The site on the target, the protein with UniProt accession B1L550, posed a problem of mixed chemistry. Charged and aliphatic side chains lay close together across helix, strand and loops, and a binder had to fit them well enough to pay for the water it displaced.

Target sequence: MRLPEELLERARDIHSEAPSHRIKLDRVGSFGLKVPVEFKGFLLLAEADVWVSLPEGRRGVDLSRQVEAIYELSNPPKDPFSLCREAAISLLEKLNYADSSGVSIRFDAPLQDGESLKYYGVEISSIASDEIINKIRVEILGMTACPCTAELIRAYKSSEIAATHTQRSLGILEVSTKAEHPDPDKLASIIERAMSSPLRTYTKRPDEGGLVIRSLSNARLAEDVVREMIHLFLEEFGHLPEDTHILAAVRSMESVHMHDIYAERSFSLDEIRKEISSH

Starting design, a 94-residue minibinder: GEIRVTVEIEKDGKRIRFLYRFTSPEELEKALKEIERIIRRKGADRVRITVEASSEEEARRLADKLRELAEELGYDEIEVRREGNRFTVEAERE

This is the structural model for those sequences.
Amino acid sequence: MRLPEELLERARDIHSEAPSHRIKLDRVGSFGLKVPVEFKGFLLLAEADVWVSLPEGRRGVDLSRQVEAIYELSNPPKDPFSLCREAAISLLEKLNYADSSGVSIRFDAPLQDGESLKYYGVEISSIASDEIINKIRVEILGMTACPCTAELIRAYKSSEIAATHTQRSLGILEVSTKAEHPDPDKLASIIERAMSSPLRTYTKRPDEGGLVIRSLSNARLAEDVVREMIHLFLEEFGHLPEDTHILAAVRSMESVHMHDIYAERSFSLDEIRKEISSH
Amino acid sequence: GEIRVTVEIEKDGKRIRFLYRFTSPEELEKALKEIERIIRRKGADRVRITVEASSEEEARRLADKLRELAEELGYDEIEVRREGNRFTVEAERE
């Protein structure tokens, strides 16, 4: 049933009224939208959130205009980074009472793994006001090998034993910057290179043996994985604005424990450069 | 090397500023297409685009492309200023 459009002339515009309590809101939005994106030739289903600020003098947000803003830009499907930034800008244009807008987009990114694919998690956002702040979070699993146990076994009287425990570890890089979003594949590569070994979708026995030997040869504490991520990040992305903020973290699902190990460092580019140069 | 592009657009007294920083000119065409889509969709009254590159020649080439884009988008007052390897394209329309 479609109601007559003539009723719009008779009905109150509830959204444009002043509220009973004149309190501004930071985020009013539509969350969990399904949007198609195109990434490296793949058509992916992404999940998006869109929002705007709401001033104290306005009762409500035109929520259908929010949804319209991102869906208009998502057909035909396009690069999720352009979609994210363009939608954030479009929200400010369409909802001109807002001081800021935001868009987040989440998807699993394909990554070539021999003759197969593996996937890693990507979440991007863009917050628009008088400037745009772009954020990206990449999460990818790798293998870590414990150096403490490896050293203890090496010291054991039988030099014929090379062993330590290995486990899956989740590496995290999060970047917030005024420049465009960093390439997620480069962030994923930094995380994998910081680990003892990458994980594979599958291996044959000779390849599996090599993977294990690699991980033993690159045994690293969770703390040192985080330090290596930071080192590699600075090599690749040291050119970003000085106020760019980074979080580097590892959550290791230690195979010999009932619990996980976690290590994290957050910093700005300006801050870390001063820290490194003081040593 | 490094290419830096700063875009500032204004519509109805509201300004928005965003940046591109990349080390490869292959990303240039993607950036230009995105900038064009944003400007065309927003219908900006004023646009200021600053380009800085590792050489004056590269920055000039990029600035020339941006001036051409502004002309294609219908801007009728376009100025280009140079400061070493840094070029600023300012475009304005009614």

All structures and binding effects described here were computed rather than measured, so however believable, they remain predictions. Each variant was made from the best design so far, the incumbent, and compared with it. All mutations were in the binder.

## Variant 1: Arg17Lys + Tyr20Arg + Lys42Leu

Arg17 and Tyr20 lay in strand 2 and Lys42 in helix 1. None had assignable contacts, because the starting design could not be placed reliably on the target. The variant ranked lower and was discarded. Its placement was also uncertain, leaving no structural explanation.

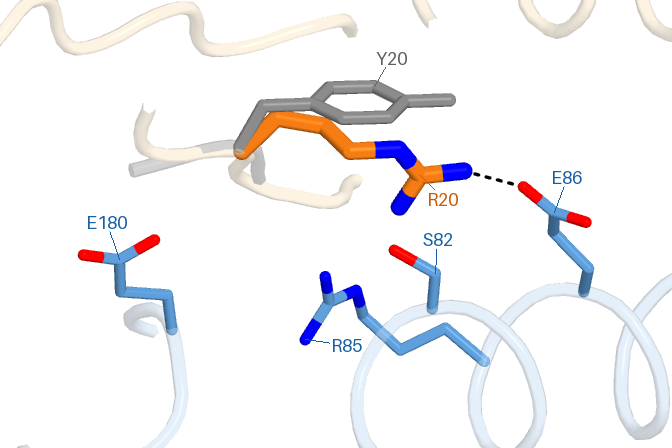
Tyr20Arg, with the old binder laid onto the new pose, showing the old side chain in gray, the new in orange, and target Ser82, Arg85, Glu86 and Glu180 in blue. Here and below, any dashes link polar atoms that lie close in one sampled model; some don't hold up in repeat predictions, and the text doesn't count them.

## Variant 2: Lys14His + Thr23Tyr + Arg37Tyr + Arg41Val

These mutations altered strand 2 (Lys14), a loop (Thr23) and helix 1 (Arg37 and Arg41), again at residues without known partners. Computed binding went down, so the starting design remained the incumbent. No dependable complex emerged, and no single mutation could be blamed.

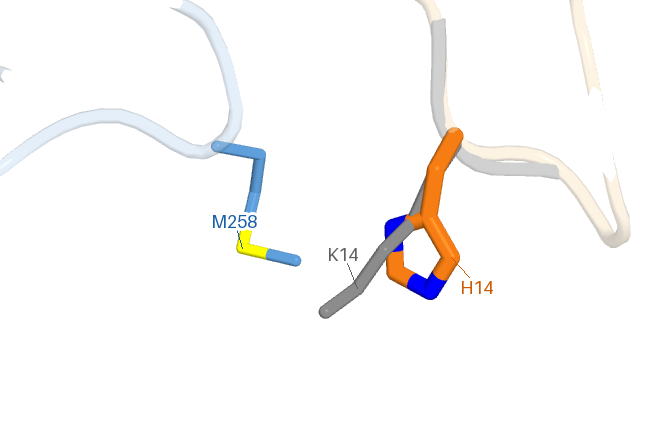
Lys14His with target Met258, the old binder superimposed on the new pose.

## Variant 3: Arg41Met + Thr50Ile + Glu72Arg + Thr88Val + Glu90Thr

The replaced residues, none with a defined target contact, sat in helix 1 (Arg41), strand 3 (Thr50), helix 2 (Glu72) and strand 5 (Thr88 and Glu90). Predicted affinity was far higher, and all five mutations were carried forward.

The binder now had a defined position, with Met41 against target Glu86, Ile89 and Ser90. The other new residues made no consistent contact. Methionine's flexible, nonpolar chain plausibly suited the helix surface around target Ile89, although this variant alone could not assign credit.

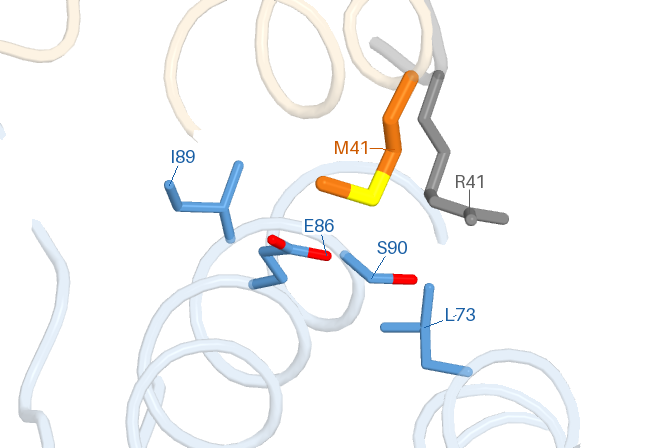
Arg41Met with target Leu73, Glu86, Ile89 and Ser90.

## Variant 4: Met41Arg

This reversion in helix 1 removed the methionine lying against target Glu86, Ile89 and Ser90. It was computed to be strongly unfavorable, and Met41 stayed.

With arginine back, the binder could no longer be placed reliably, so the other four mutations of variant 3 were insufficient by themselves. The likely reason was the cost of pressing a charged, well-hydrated group onto a partly nonpolar patch.

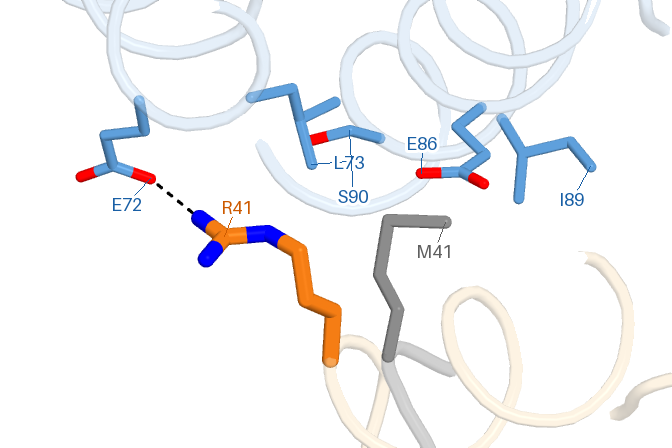
Met41Arg with target Glu72, Leu73, Glu86, Ile89 and Ser90.

## Variant 5: Arg60Glu

Arg60, in helix 2, had no lasting contact with the target. Reversing its charge was predicted to impair binding, and the mutation was dropped.

Glu60 found no partner either, but contacts shifted elsewhere. Binder Arg17 lost its backbone hydrogen bond with target Ile132. Binder Arg37 stopped resting on target Glu86 and replaced binder Glu34 in hydrogen bonding to target Ser82. These shifts may have mattered, but their link to position 60 was unclear.

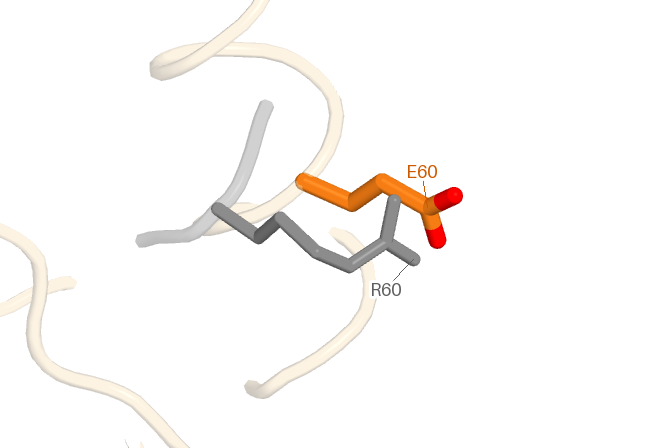
Arg60Glu, with no target residue near enough to draw.

## Variant 6: Lys30His

Lys30, in helix 1, formed a salt bridge with target Asp79. With histidine there, predicted affinity was lower, and lysine was retained.

The modelled complex became uncertain. Histidine is shorter and mostly uncharged at neutral pH, so it probably could not replace an ion pair that helped to orient the helix.

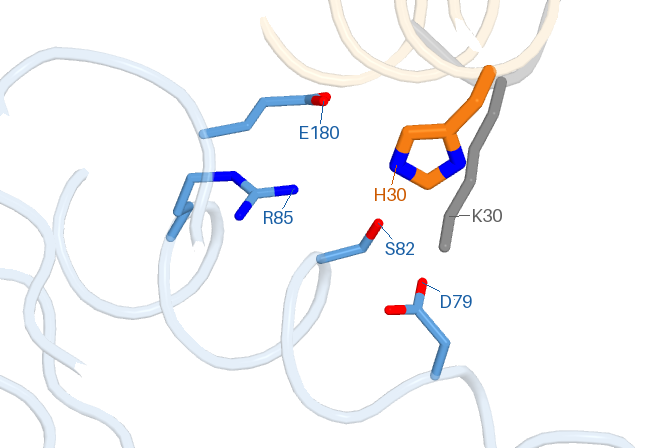
Lys30His with target Asp79, Ser82, Arg85 and Glu180.

## Variant 7: Arg21Leu

Arg21, in strand 2, lay against target Ala179 and Pro241, while its backbone hydrogen bonded to target Glu180. The variant ranked slightly higher and became the incumbent.

Leu21 kept those contacts and also reached target His239 and Leu240. A close approach between two acids, binder Glu27 and target Glu180, disappeared. Better nonpolar packing, less repulsion or both could have explained the small gain.

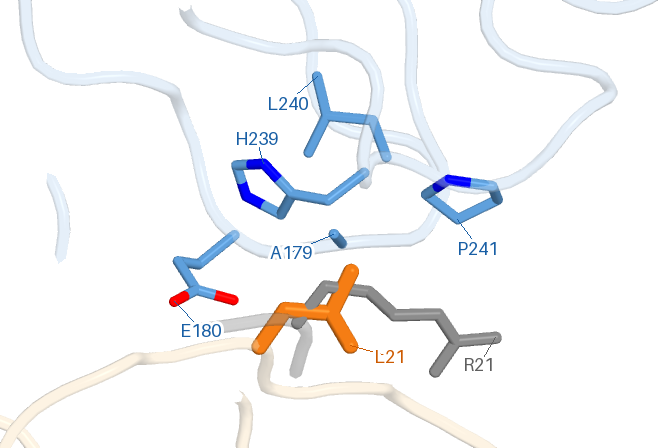
Arg21Leu with target Ala179, Glu180, His239, Leu240 and Pro241.

## Variant 8: Arg81Thr

Arg81 belonged to strand 4 and had no regular partner on the target. Computed binding was essentially unchanged, and the mutation was not kept.

Thr81 also stayed out of the interface. Binder Leu19 lost its packing against target Lys178 and Ala179 and its backbone hydrogen bond with target Glu180, which suggested that these contacts were not decisive.

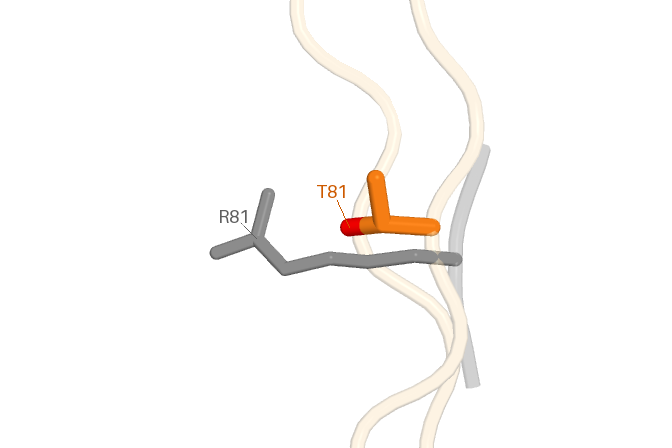
Arg81Thr, with no target residue within drawing range.

## Variant 9: Lys14Arg + Met41Leu

Lys14, in strand 2, hydrogen bonded to the backbone of target Asn96, and Met41, in helix 1, covered target Glu86, Ile89 and Ser90. The pair ranked about level with the incumbent and was not adopted.

Arg14 reached the backbones of target Asn96 and Ala98, whereas Leu41 touched only target Glu86. Binder Ile16 and Lys42 gained packing against target Asp130 and Glu93, respectively. Binder Lys11 lost its salt bridge with target Glu93, and binder Leu19 its contacts with target Lys178 and Glu180. Gains and losses may have cancelled, or each mutation may have mattered little.

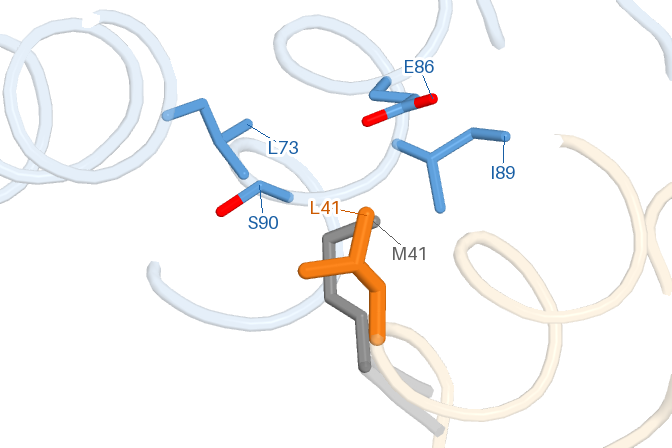
Met41Leu with target Leu73, Glu86, Ile89 and Ser90.

## Variant 10: Leu21Lys

Leu21, in strand 2, sat among target Ala179, His239, Leu240 and Pro241, its backbone bonded to target Glu180. Computed binding went down sharply with lysine, and leucine stayed.

No reliable placement remained. Lost nonpolar packing probably contributed, but positive charge alone was not the explanation, since arginine had been only slightly behind leucine. Arginine's flat guanidinium group may have lain against these loops more easily than lysine's ammonium group, though the contacts did not settle this.

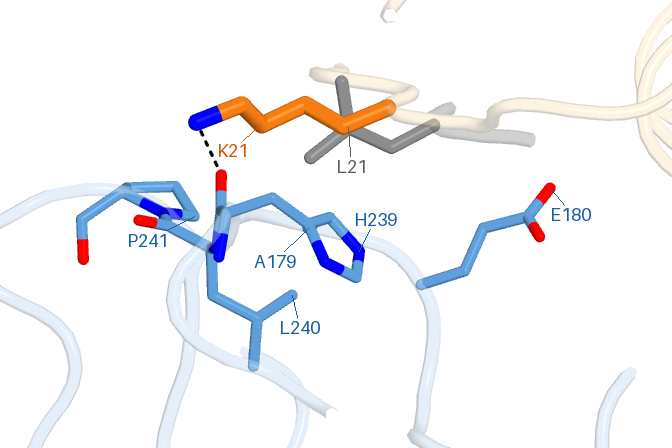
Leu21Lys with target Ala179, Glu180, His239, Leu240 and Pro241.

## Variant 11: Lys14Arg + Leu21Val + Lys42Phe

In strand 2, Lys14 bonded to the backbone of target Asn96, and Leu21 contacted target Ala179, Glu180 and His239 through Pro241. In helix 1, Lys42 formed a salt bridge with target Glu93. The combination was predicted to improve binding greatly, and all three mutations entered the incumbent.

Phe42 exchanged the salt bridge for packing against target Ile89 and Glu93. Arg14 lay along target Leu92 and bonded to the backbones of target Asn96 and Ala98. Val21 kept only the contacts with target Ala179, Glu180 and His239. Binder Ile16 and Phe18 newly met target Leu92 and Ile89, respectively.

A more continuous hydrophobic cluster was the likely benefit. Phe42 was a plausible contributor, but no mutation was tested alone, and leucine at that position had not rescued variant 1.

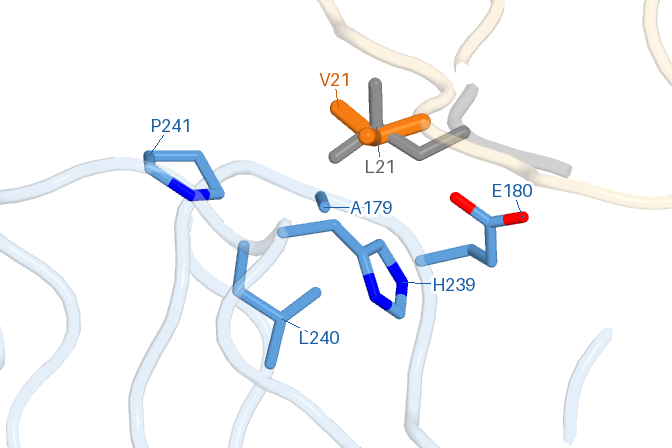
Leu21Val with target Ala179, Glu180, His239, Leu240 and Pro241.

## Variant 12: Leu19Met + Phe22Ile

Both positions were in strand 2, where Leu19 rested on target Lys178 and Ala179, and Phe22 only grazed target Glu180. Predicted affinity hardly moved, and the incumbent stood.

Met19 touched target Lys178 and Pro241, while Ile22 had no persistent contact. Binder Arg17 gained packing and a salt bridge with target Glu131, and binder Val21 reached target Pro241, but binder Lys30 lost its bridge to target Asp79. This looked like an even trade.

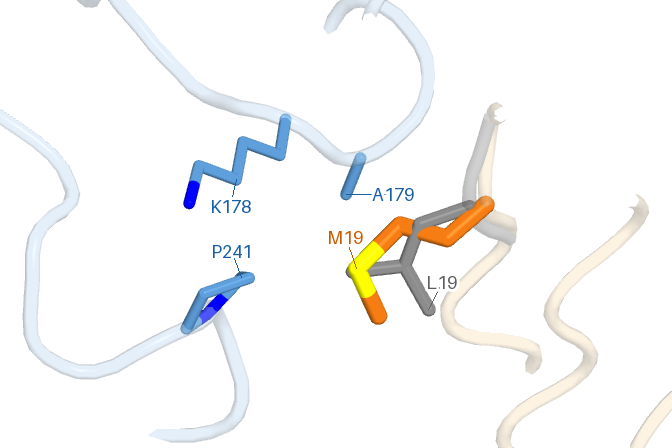
Leu19Met with target Lys178, Ala179 and Pro241.

## Variant 13: Arg60Glu

The helix 2 charge reversal recurred on the newer incumbent, where Arg60 still lacked a target partner. It was computed to be roughly neutral and was not retained.

Glu60 again made no stable contact. The revised interface may have resisted the disturbance seen in variant 5, but nothing at position 60 explained the difference.

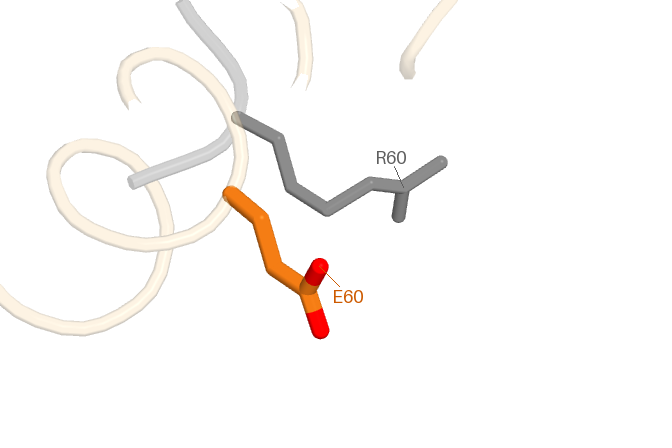
Arg60Glu, with no target residue close enough to appear.

## Variant 14: Glu34Asp + Ile38Arg

In helix 1, Glu34 hydrogen bonded to target Ser82, formed a salt bridge with target Arg85, and lay against the like-charged target Glu86. Ile38 rested on target Glu86 and Ile89. The variant ranked far lower and was discarded.

The binder lost its defined position. Aspartate may have been too short to reach the same partners, and arginine may have disrupted the hydrophobic cluster. The two effects could not be separated.

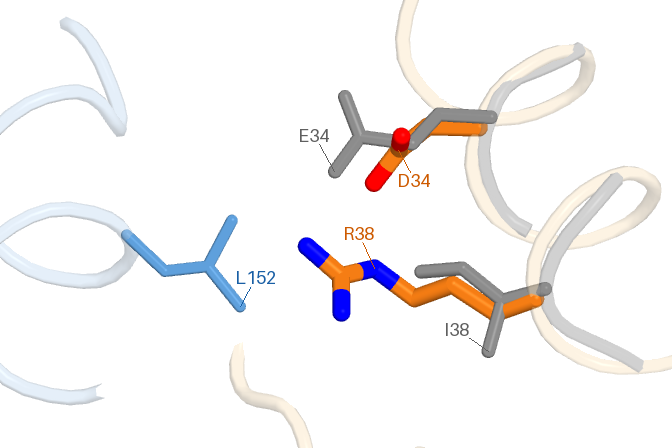
Glu34Asp + Ile38Arg with target Leu152, the old binder overlaid on the new pose.

## The resulting design

Variant 11 was the best overall, with a confidently modelled interface and far higher predicted affinity than the start. It carried Lys14Arg + Arg21Val + Arg41Met + Lys42Phe + Thr50Ile + Glu72Arg + Thr88Val + Glu90Thr.

Final sequence: GEIRVTVEIEKDGRRIRFLYVFTSPEELEKALKEIERIIRMFGADRVRIIVEASSEEEARRLADKLRELAERLGYDEIEVRREGNRFVVTAERE

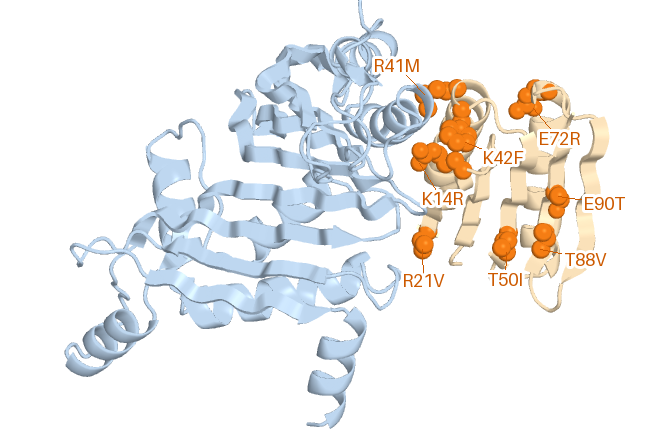
The whole final complex, with the target in pale blue, the binder in pale orange, and side chains that differ from the start as orange spheres.

## What the target wanted

The predictions favored a nonpolar binder surface over target Leu73, Ile89, Leu92 and Ile132, supplied by Ile16 and Phe18 in strand 2 and Ile38, Met41 and Phe42 in helix 1. Methionine at position 41 had the most direct support. They also favored a branched aliphatic residue at binder position 21, facing target Ala179 and His239.

Polar contacts surrounded this core. Binder Lys30 paired with target Asp79, binder Glu34 with target Ser82 and Arg85, binder Arg37 with target Glu86, and binder Lys11 with target Glu93. Of these, only Lys30 was tested alone. A long hydrogen bond donor at binder position 14 reached the target backbone at Asn96 and Ala98, and the backbone of binder Arg17 paired with target Asp130 and Ile132.

The predictions argued against giving the binder arginine at 41, lysine at 21, histidine at 30, or aspartate at 34 together with arginine at 38. Mutations at positions 60 and 81, outside the interface, brought no computed benefit.